The starting design was an antibody Fv, a paired heavy-chain and light-chain variable domain, modelled against a 4Fe-4S ferredoxin-type domain-containing protein from Alphaproteobacteria. All structures and outcomes described here came from computation, and none was measured in an experiment.

Target sequence: MTLERISAEAAASALIVMGALHPADAAGTVVLLGTGPGFWPVFSAAQEYGDGQRDPVDRWSKRVIGAIAANLGAETAFPSDGPPYPPFIAWALASGRFHTSPVGMMVHDQVGLMISLRGALLLPDRIDLPVADAPSPCDSCDAPCTRACPVGALAAGRAYDVDACRGYLDTAAGSACMEAGCAARLACPLSAGAARDPAQSALHMRAFLRR

Starting design: VH: DVQLQESGPSLVKPSQTLSLTCSVTGDSITSGKWSWIRKFPGNRLEYMGYVNEGGHAAYNPSLKSRISITRDTSKNQYYLDLNSVTTEDTATYYCANLERDYWGQGTLVTVSA VL: DIVLTQSPATLSVTPGNSVSLSCRASQSSWQSLHWYQQKSHESPRLLIKATSELVSGIPSRFSGSGSGTDFTLSINSVETEDFGMYFCQQKQWFLLTFGGGTKLEIK

The predicted pose of the binder on its target:
């Protein structure tokens, strides 16, 4: 079992390996899967997209990642498994491919602030992992994400003001965020690496506004 | 209706291999995880391991050196082999699918000289 | 590994009274804790999943609560059919662990 094989299996299902780690509390390996380029055409053709039921991306993720796990002899964990919830933030940071951004959200070295973690594979053995010790990409960045939110809900040095964001999204002025996604996320130079379809962003924004 | 039924010897001598079969009807063993659990005298339960949808097994680390769980999809059966048994392996053995709360009736296996 | 300690080991109760059964984990886990019932000469059955979610078909007199390392199964107005063994269970990665059990018996 290699990370290269896992990456190939994930790519066949329009998922990317976002990071991997050897957790301190287990003898195995955690492999984090998320959306990247090419996700939207695959997902929008799937039954979960068109069936009118709640949480279509989560249901798609459980089916697809579950099938990958079965083929690999792995267990799964999902961000929606809880409470108590799997420690996805702690796993992401421990992988060395995620860092804390100036606005408090995680930033990923490939997809920037356009992070959509869909699930994790839990392997019983420690597989060889690449070294991931690069410094935060934000150390040399002008932090445009701190100035991009139209209501200042995401700004440097303060907690995300979820209520201000949700209130703005309910107004006509907030339609740009609802249709194209979070302005702070879009402002990150690394976010281009996600090649994020605006339709995906709109789906995530609608889910966020609902709860 | 899904039914699980354990079968095998009720008496095994120390140092021998305990071998049990779980016969499953009403569902396919290629769907979900199929487990062995045992209940000791004194009512303690111990999870032993499983075989999954893809035929991969995982085991309780305390048993890892002497346990094997396998399957035969053509017969819709899965198996427990526990090597080098001692009197401490005397228990009621259950096959189960915990995800769907399916259990066999259990079979008492006594390990005695 | 997680050790699940159940107390009391035996609980004697008059039908109609309410009881609480304790399960303490040796460490906190993000993975779900479940409760099983096993009556004499029967297989275990699931009562409560994910700490507090009552399984379909289980009487509403059963409830579960807790967080972190301390979990409780409550039975309001115990009925004669409720006597038997009760086990908590939690998964840690690939290992499932059962508690030692509480025997609920008639006083």
């Amino acid at each position: 079992m290699t990370l290269e094989r896992i990456s190939a299996e994930a790519a066949a299902s329009a998922l990317i390996v976002m990071g991997a780690l050897h957790p301190a509390d287990a003898a195995g390996t955690v492999v984090l899967l998320g959306t990247g380029p090419g996700f939207w055409p695959v997902f929008s053709a799937a039954q979960e997209y068109g069936d009118g039921q709640r949480d279509p991306v989560d249901r798609w993720s459980k089916r697809v990642i579950g099938a990958i796990a079965a083929n690999l002899g792995a267990e799964t964990a999902f961000p929606s498994d809880g409470p108590p919830y799997p420690p996805f933030i702690a796993w992401a940071l421990a992988s060395g491919r995620f860092h804390t951004s100036p606005v408090g959200m995680m930033v990923h070295d490939q997809v920037g602030l356009m992070i959509s973690l869909r699930g994790a594979l839990l392997l019983p053995d420690r597989i060889d992992l690449p070294v991931a010790d690069a410094p935060s990409p934000c150390d040399s960045c002008d932090a445009p994400c701190t100035r991009a939110c139209p209501v200042g809900a995401l700004a440097a040095g303060r907690a995300y003001d979820v209520d201000a964001c949700r209130g703005y999204l309910d107004t006509a002025a907030g339609s740009a965020c609802m249709e194209a996604g979070c302005a702070a996320r879009l402002a990150c130079p690394l976010s281009a690496g996600a090649a994020r379809d605006p339709a995906q962003s709109a789906l995530h924004m609608r889910a966020f506004l609902r709860r | 209706d899904v039914q699980l039924q354990e079968s095998g010897p009720s008496l095994v001598k120390p140092s021998q291999t305990l071998s049990l079969t779980c016969s499953v009807t009403g569902d396919s063993i290629t769907s979900g995880k199929w487990s062995w659990i045992r209940k000791f005298p004194g009512n303690r339960l111990e999870y032993m391991g499983y075989v999954n949808e893809g035929g991969h097994a995982a085991y309780n680390p305390s048993l890892k050196s002497r346990i094997s769980i396998t399957r035969d999809t053509s017969k819709n059966q899965y198996y427990l082999d526990l090597n080098s048994v001692t009197t401490e392996d005397t228990a009621t053995y259950y096959c189960a699918n915990l995800e769907r709360d399916y259990w066999g009736q259990g079979t008492l296996v006594t390990v005695s000289a | 590994d997680i050790v699940l300690t159940q107390s009391p080991a035996t609980l004697s109760v008059t039908p109609g009274n309410s009881v609480s059964l304790s399960c303490r984990a040796s460490q906190s886990s993000w993975q779900s804790l479940h409760w099983y019932q096993q009556k004499s000469h029967e297989s275990p059955r699931l009562l409560i999943k994910a700490t507090s979610e009552l399984v379909s078909g289980i009487p509403s007199r059963f409830s579960g609560s807790g967080s972190g390392t301390d979990f409780t199964l409550s039975i309001n107005s115990v009925e004669t059919e409720d006597f038997g063994m009760y086990f908590c269970q939690q998964k840690q990665w690939f290992l499932l662990t059962f508690g030692g059990g509480t025997k609920l018996e008639i006083k």

Residues are numbered sequentially along each chain, not by an antibody numbering scheme. Light-chain Trp30, in CDR-L1, lay against a proline-rich target loop and its hydrophobic neighbours. In CDR-L3, light-chain Trp93 and Phe94 covered further nonpolar surface, and light-chain Lys91 formed a salt bridge with target Glu75. From CDR-H2, heavy-chain Tyr50 hydrogen-bonded to the same glutamate, while heavy-chain Glu53 and His56 rested on the end of a target helix.

## Heavy-chain Ala57Thr

The first mutant changed a CDR-H2 alanine that had no steady contact with the target. It came out far behind the starting design in the prediction and could not be placed reliably. No direct contact explains this, though the branched threonine may have disturbed the loop next to heavy-chain His56.

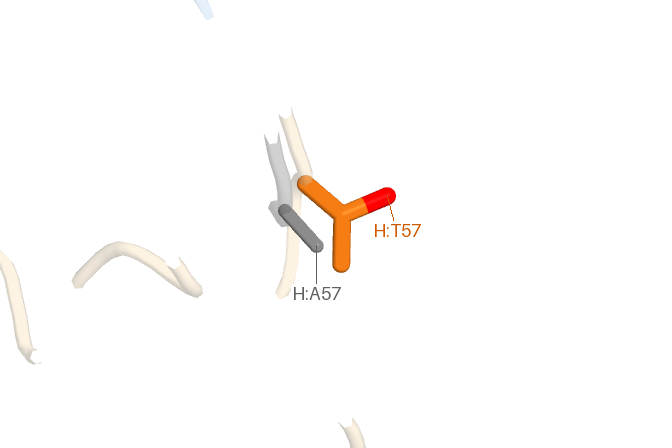
Heavy-chain Ala57Thr, with no target residue near enough to draw; close-ups show the old side chain in gray, the new one in orange and target residues in blue. These views use one predicted model apiece and draw its polar contacts as dashes; a bond that most other predictions lack is treated as absent in the text.

## Heavy-chain Glu53Lys

This swap reversed the charge of a CDR-H2 residue that leaned on target Ala70. Predicted affinity was essentially unchanged, and the starting design stayed the running best. The lysine only grazed Ala70, which suggests that neither the charge nor the packing here counted for much.

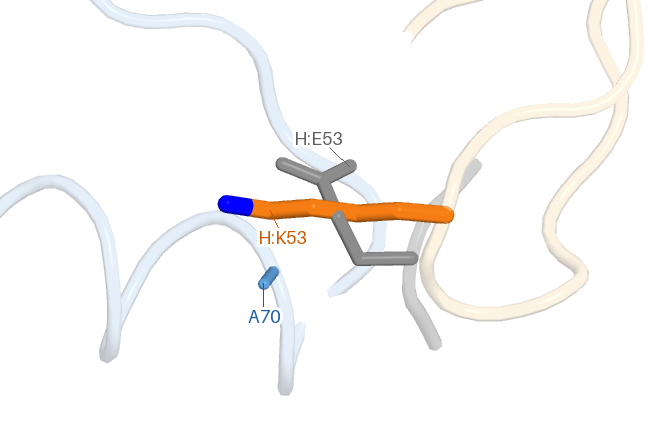
Heavy-chain Glu53Lys beside target Ala70.

## Heavy-chain Asn52Asp + light-chain Ser29Phe + Trp93Arg

Heavy-chain Asn52 had brushed target Ala70 and Gly73, and light-chain Ser29 had brushed target Pro84. Light-chain Trp93 had lain against target Pro23, Ala26, Val30 and Leu122. With all three replaced, predicted affinity was far lower and the model found no dependable pose. A charged arginine on that nonpolar patch is a plausible cause, but no swap was tested alone.

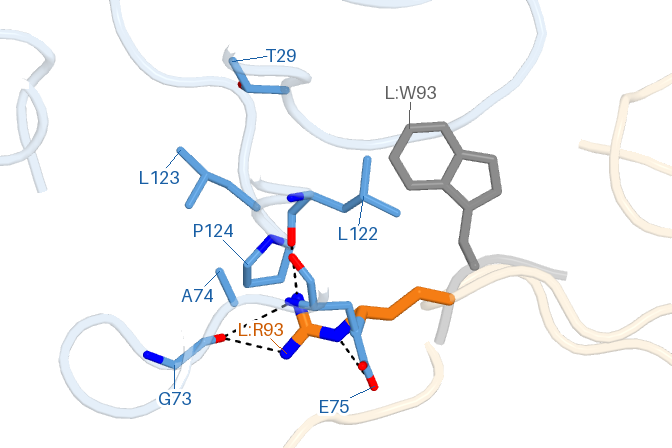
Light-chain Trp93Arg, with target residues including Thr29, Glu75 and Leu122.

## Light-chain Phe94Tyr

Phe94 in CDR-L3 sat against target Glu75, Leu122, Leu123 and Pro124. Adding one hydroxyl to its ring put the mutant far behind in the prediction, with its placement uncertain. The site probably lacked room for the hydroxyl, or a partner to replace the water it would shed on burial.

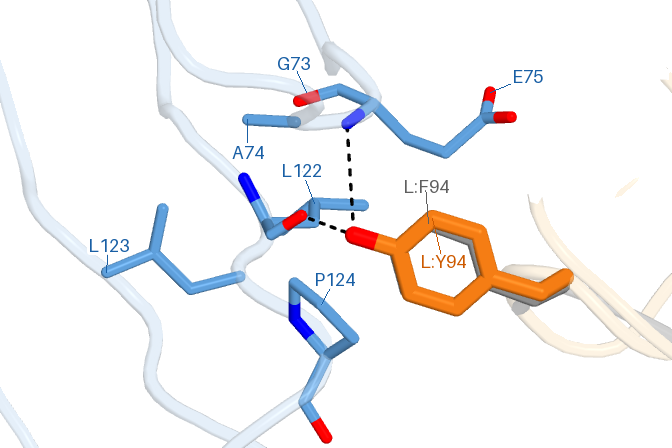
Light-chain Phe94Tyr among target Glu75, Leu122, Leu123 and Pro124.

## Light-chain Trp30Ala

This CDR-L1 tryptophan touched target Ala77, Pro86, Pro87, Trp91 and Leu122. Cutting it back to alanine made predicted affinity much lower, and no trustworthy complex emerged. Proline rings stack well on aromatic faces, and a methyl group presumably could not replace that broad surface.

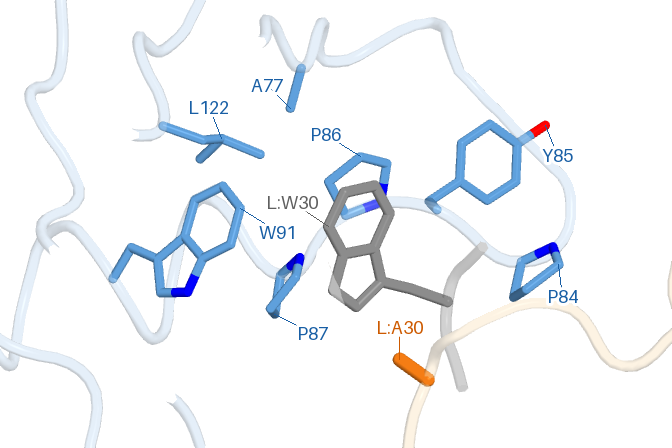
Light-chain Trp30Ala facing target Ala77, Pro86, Pro87, Trp91 and Leu122.

## Heavy-chain Gly54Trp + His56Tyr + light-chain Trp30Phe

Heavy-chain Gly54 had only skimmed target Ala70, heavy-chain His56 had rested on target Leu72 and Gly73, and light-chain Trp30 had covered the proline-rich patch. The prediction placed this mutant far behind the running best and left its binding mode unresolved. The smaller light-chain ring may have covered too little, or the larger heavy-chain rings may have fitted poorly; the effects cannot be separated.

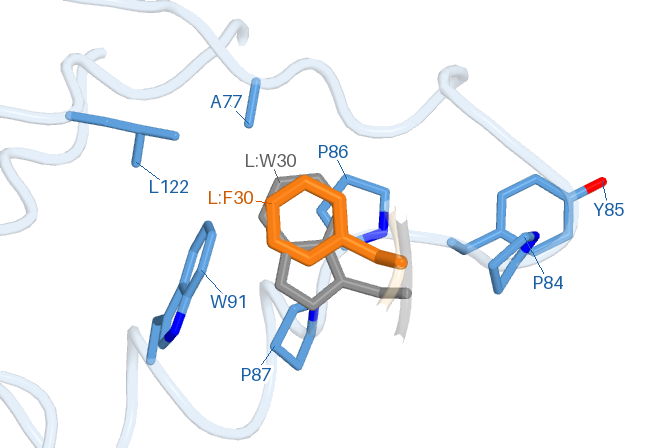
Light-chain Trp30Phe against target Pro86, Pro87, Trp91 and their neighbours.

## Light-chain Gln31Val

Gln31 in CDR-L1 made only glancing contact with target Pro84. With valine there, predicted affinity was lower and the pose became uncertain. So faint a contact hardly explains the loss, but a branched side chain might have altered the loop that presents light-chain Trp30.

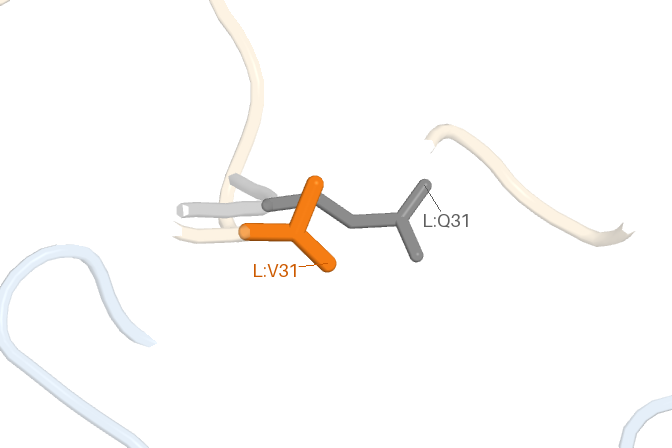
Light-chain Gln31Val, with no target residue close enough to show.

## Light-chain Ser32Ala

One position further along CDR-L1, this swap removed the hydroxyl from a serine that had no steady target contact. The mutant came out ahead in the prediction and became the running best. The alanine lightly touched target Pro84. A small nonpolar group may have suited the edge of the proline-rich loop better, although that contact alone is thin evidence.

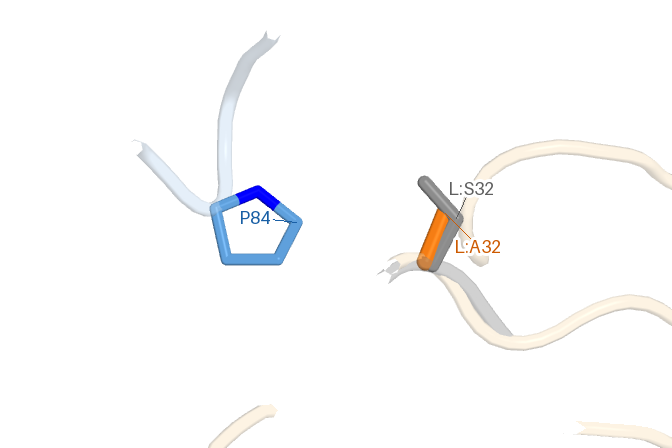
Light-chain Ser32Ala near target Pro84.

## Heavy-chain Glu53Gln

Glu53, still resting on target Ala70, was replaced by its neutral amide counterpart. The mutant came out level with the running best in the prediction and was not kept. Glutamine preserved the contact with Ala70. Negative, positive and neutral side chains had now fared alike, as would be expected of a position largely exposed to solvent.

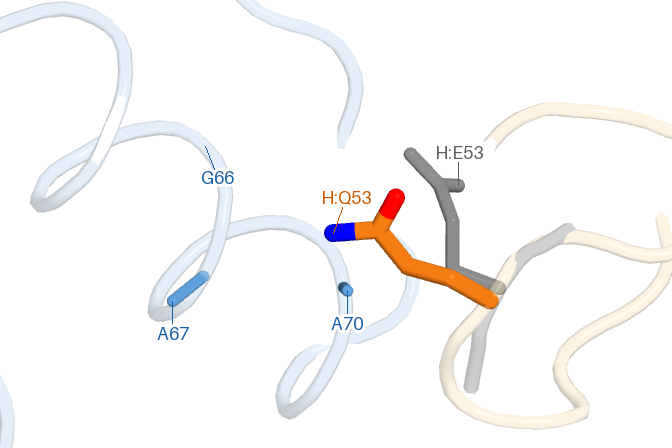
Heavy-chain Glu53Gln alongside target Gly66, Ala67 and Ala70.

## Heavy-chain His56Tyr + light-chain Lys91Ser + Phe94Thr

In the running best, heavy-chain His56 hydrogen-bonded to the backbone of target Asn71 and lay on Leu72 and Gly73. Light-chain Lys91 paired with target Glu75, and light-chain Phe94 sat against Glu75 and the target stretch from Leu122 to Pro124. Predicted affinity was far lower for this mutant, which had no reliable pose. Losing a charge pair, an aromatic contact or the histidine's fit could each have contributed.

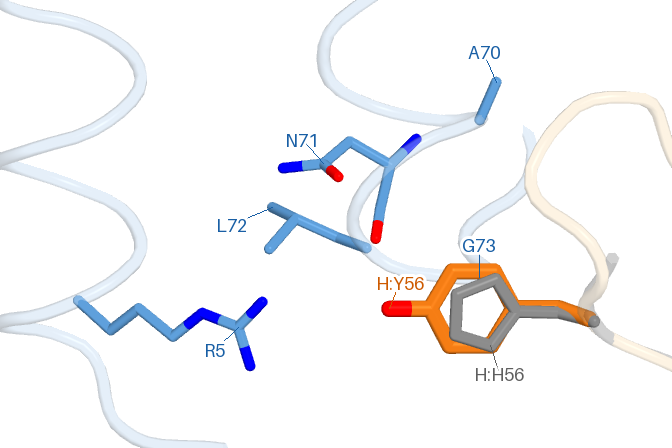
Heavy-chain His56Tyr, laid onto the earlier design's pose, near target Ala70, Asn71, Leu72 and Gly73.

## Light-chain Lys91Tyr

Here the lysine that formed the salt bridge with target Glu75 was changed alone. The mutant fell far behind in the prediction, and the model could not settle on a complex. Tyrosine can donate a hydrogen bond but offers no positive charge, so the glutamate probably lost an important partner. The earlier serine also lacked that charge.

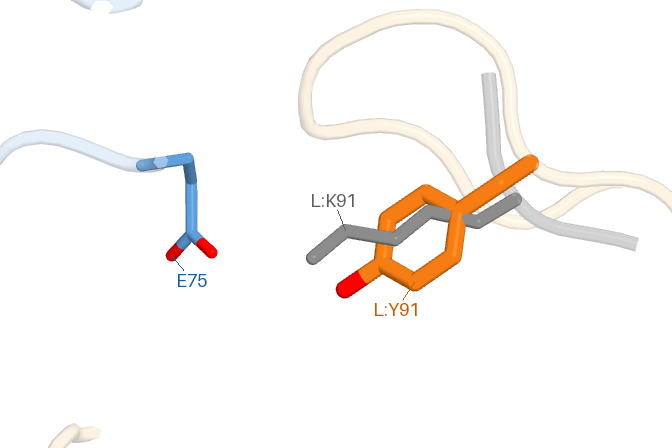
Light-chain Lys91Tyr opposite target Glu75.

## Heavy-chain Tyr50Pro

Tyr50 in CDR-H2 supplied a hydrogen bond to target Glu75. With proline in its place, predicted affinity was about the same, and the swap was not carried forward. Proline made no steady target contact, and heavy-chain Glu53 left target Ala70. Meanwhile light-chain Gln92 gained a hydrogen bond to the backbone of target Asp25, and light-chain Trp93 reached target Gly28 and Thr29. Either these gains offset the losses or the tyrosine's bond was worth little.

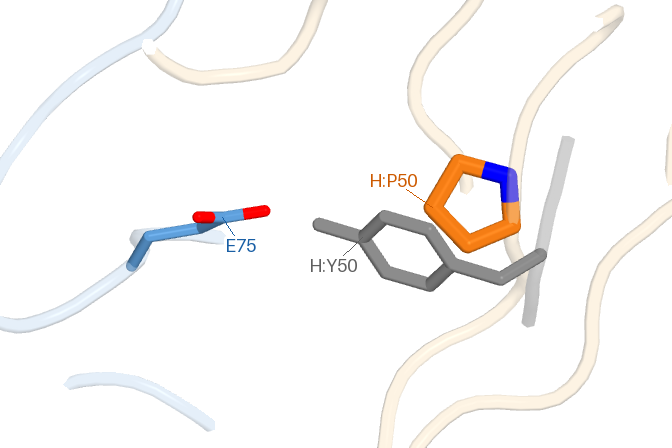
Heavy-chain Tyr50Pro and target Glu75.

## Light-chain Gln92Tyr

In the running best, this CDR-L3 glutamine barely reached target Asp25. Predicted affinity was higher with tyrosine, and the mutant became the new running best. Tyr92 hydrogen-bonded to Asp25, so its long, rigid side chain likely turned a marginal contact into a defined one.

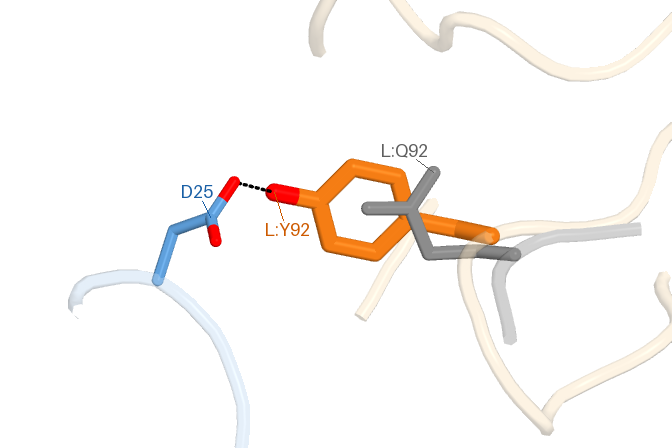
Light-chain Gln92Tyr next to target Asp25.

## Light-chain Leu95Asp

Leu95, also in CDR-L3, had no steady contact with the target. The aspartate mutant came out ahead in the prediction and took over as the running best. Asp95 made no steady target contact either, but light-chain Tyr92 now also packed against target Asp25. The benefit may have been indirect, through the shape of the loop.

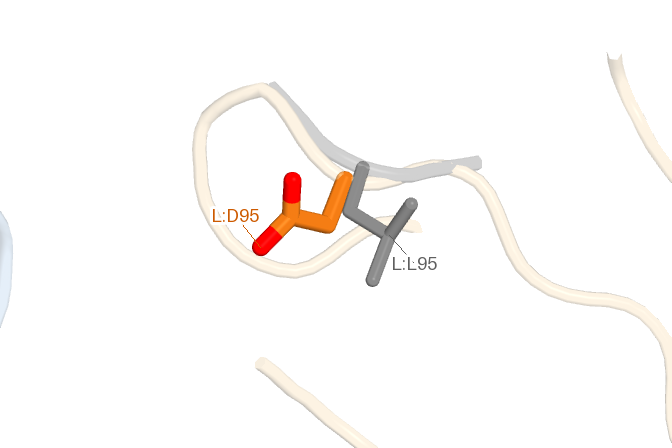
Light-chain Leu95Asp, with no target residue within drawing range.

## Heavy-chain Gly32Leu + Arg100Glu + light-chain Thr51Ala

These swaps fell in CDR-H1, CDR-H3 and CDR-L2, respectively, at positions without steady target contacts. Together they gave higher predicted affinity, and all three were carried forward. None of the new residues engaged the target steadily, and light-chain Tyr92 lost its extra packing on target Asp25. The contacts do not explain the gain, and no single swap can be credited.

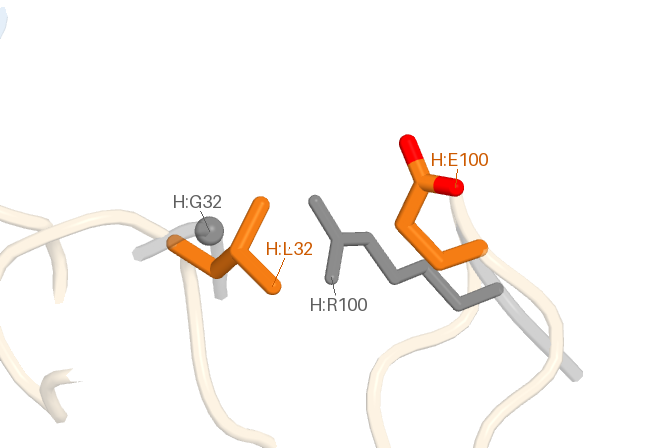
Heavy-chain Gly32Leu + Arg100Glu, with no target residue near enough to appear.

## Heavy-chain Tyr50Phe + Asn52Leu + light-chain Trp30Tyr

Heavy-chain Tyr50 was hydrogen-bonded to target Glu75, heavy-chain Asn52 by now bonded to the backbone of target Ala70, and light-chain Trp30 still covered the proline-rich patch. The mutant came out far behind the running best in the prediction.

The pose shifted and both hydrogen bonds disappeared, with heavy-chain Leu52 lying on target Gly73 instead. Light-chain Tyr30 kept most of the tryptophan's contacts but missed target Leu122. Heavy-chain His56 lost target Asn71 and Leu72, and light-chain Trp93 traded target Asp25 for Gly28. Target Glu75 gained a salt bridge from heavy-chain Lys33 and packing from light-chain Lys91, which apparently did not make up for the combined losses.

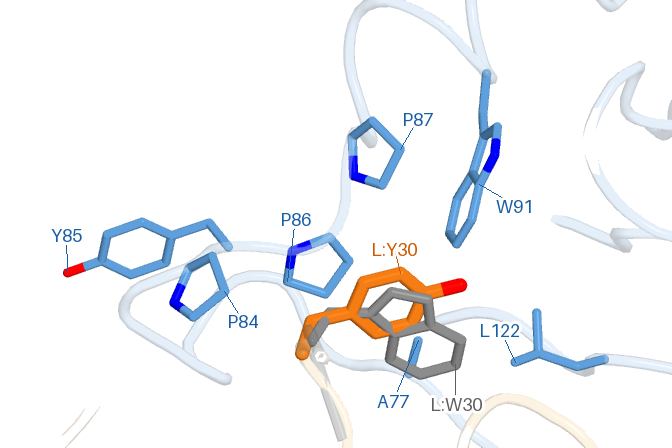
Light-chain Trp30Tyr, with the old binder laid onto the new pose, near target Pro86, Pro87, Trp91 and Leu122.

## Heavy-chain Gly54Arg

Gly54 in CDR-H2 only skimmed target Ala70. Arginine left predicted affinity about where it was, so the running best stood. The new side chain lay on target Ala70 and Asn71 and hydrogen-bonded to Asn71. There was evidently room for a long residue, but the cost of ordering and desolvating it may have cancelled its contacts.

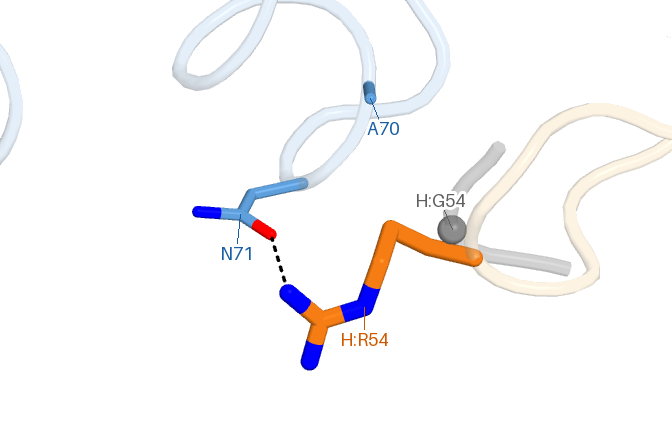
Heavy-chain Gly54Arg by target Ala70 and Asn71.

## The final design

The best design overall combined heavy-chain Gly32Leu + Arg100Glu with light-chain Ser32Ala + Thr51Ala + Gln92Tyr + Leu95Asp. Its predicted affinity was far higher than that of the starting design, and its interface was modelled with confidence.

Final design: VH: DVQLQESGPSLVKPSQTLSLTCSVTGDSITSLKWSWIRKFPGNRLEYMGYVNEGGHAAYNPSLKSRISITRDTSKNQYYLDLNSVTTEDTATYYCANLEEDYWGQGTLVTVSA VL: DIVLTQSPATLSVTPGNSVSLSCRASQSSWQALHWYQQKSHESPRLLIKAASELVSGIPSRFSGSGSGTDFTLSINSVETEDFGMYFCQQKYWFDLTFGGGTKLEIK

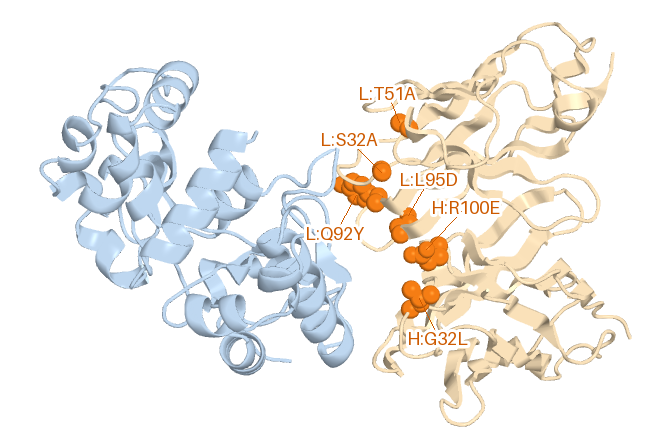
The whole final complex, with the target in pale blue, the binder in pale orange and the side chains that differ from the start as orange spheres.

## What this target wants from a binder

The predictions favored a light-chain core of aromatic side chains and one positive charge. That meant tryptophan at position 30 on target Pro86, Pro87, Trp91 and Leu122, phenylalanine at 94 against target Leu122 to Pro124, and lysine at 91 for target Glu75. Light-chain Trp93 covered target Pro23, Ala26 and Val30, though it was never changed alone. Around this core, they favored light-chain Tyr92 as a hydrogen-bond donor to target Asp25, and a small nonpolar light-chain Ala32 near target Pro84.

Heavy-chain Asn52 and His56 bonded to the backbone at the end of the target helix, and every mutant that replaced them came out far behind, always with other swaps present. Heavy-chain positions 53 and 54 tolerated the single swaps tried, and heavy-chain Tyr50 could give way to proline.

The predictions argued against shrinking light-chain Trp30, adding a hydroxyl to light-chain Phe94, removing the charge of light-chain Lys91, and placing the branched residues tried at heavy-chain 57 and light-chain 31. Positions with little or no target contact moved the prediction in both directions, so they deserved the same careful testing as the interface itself.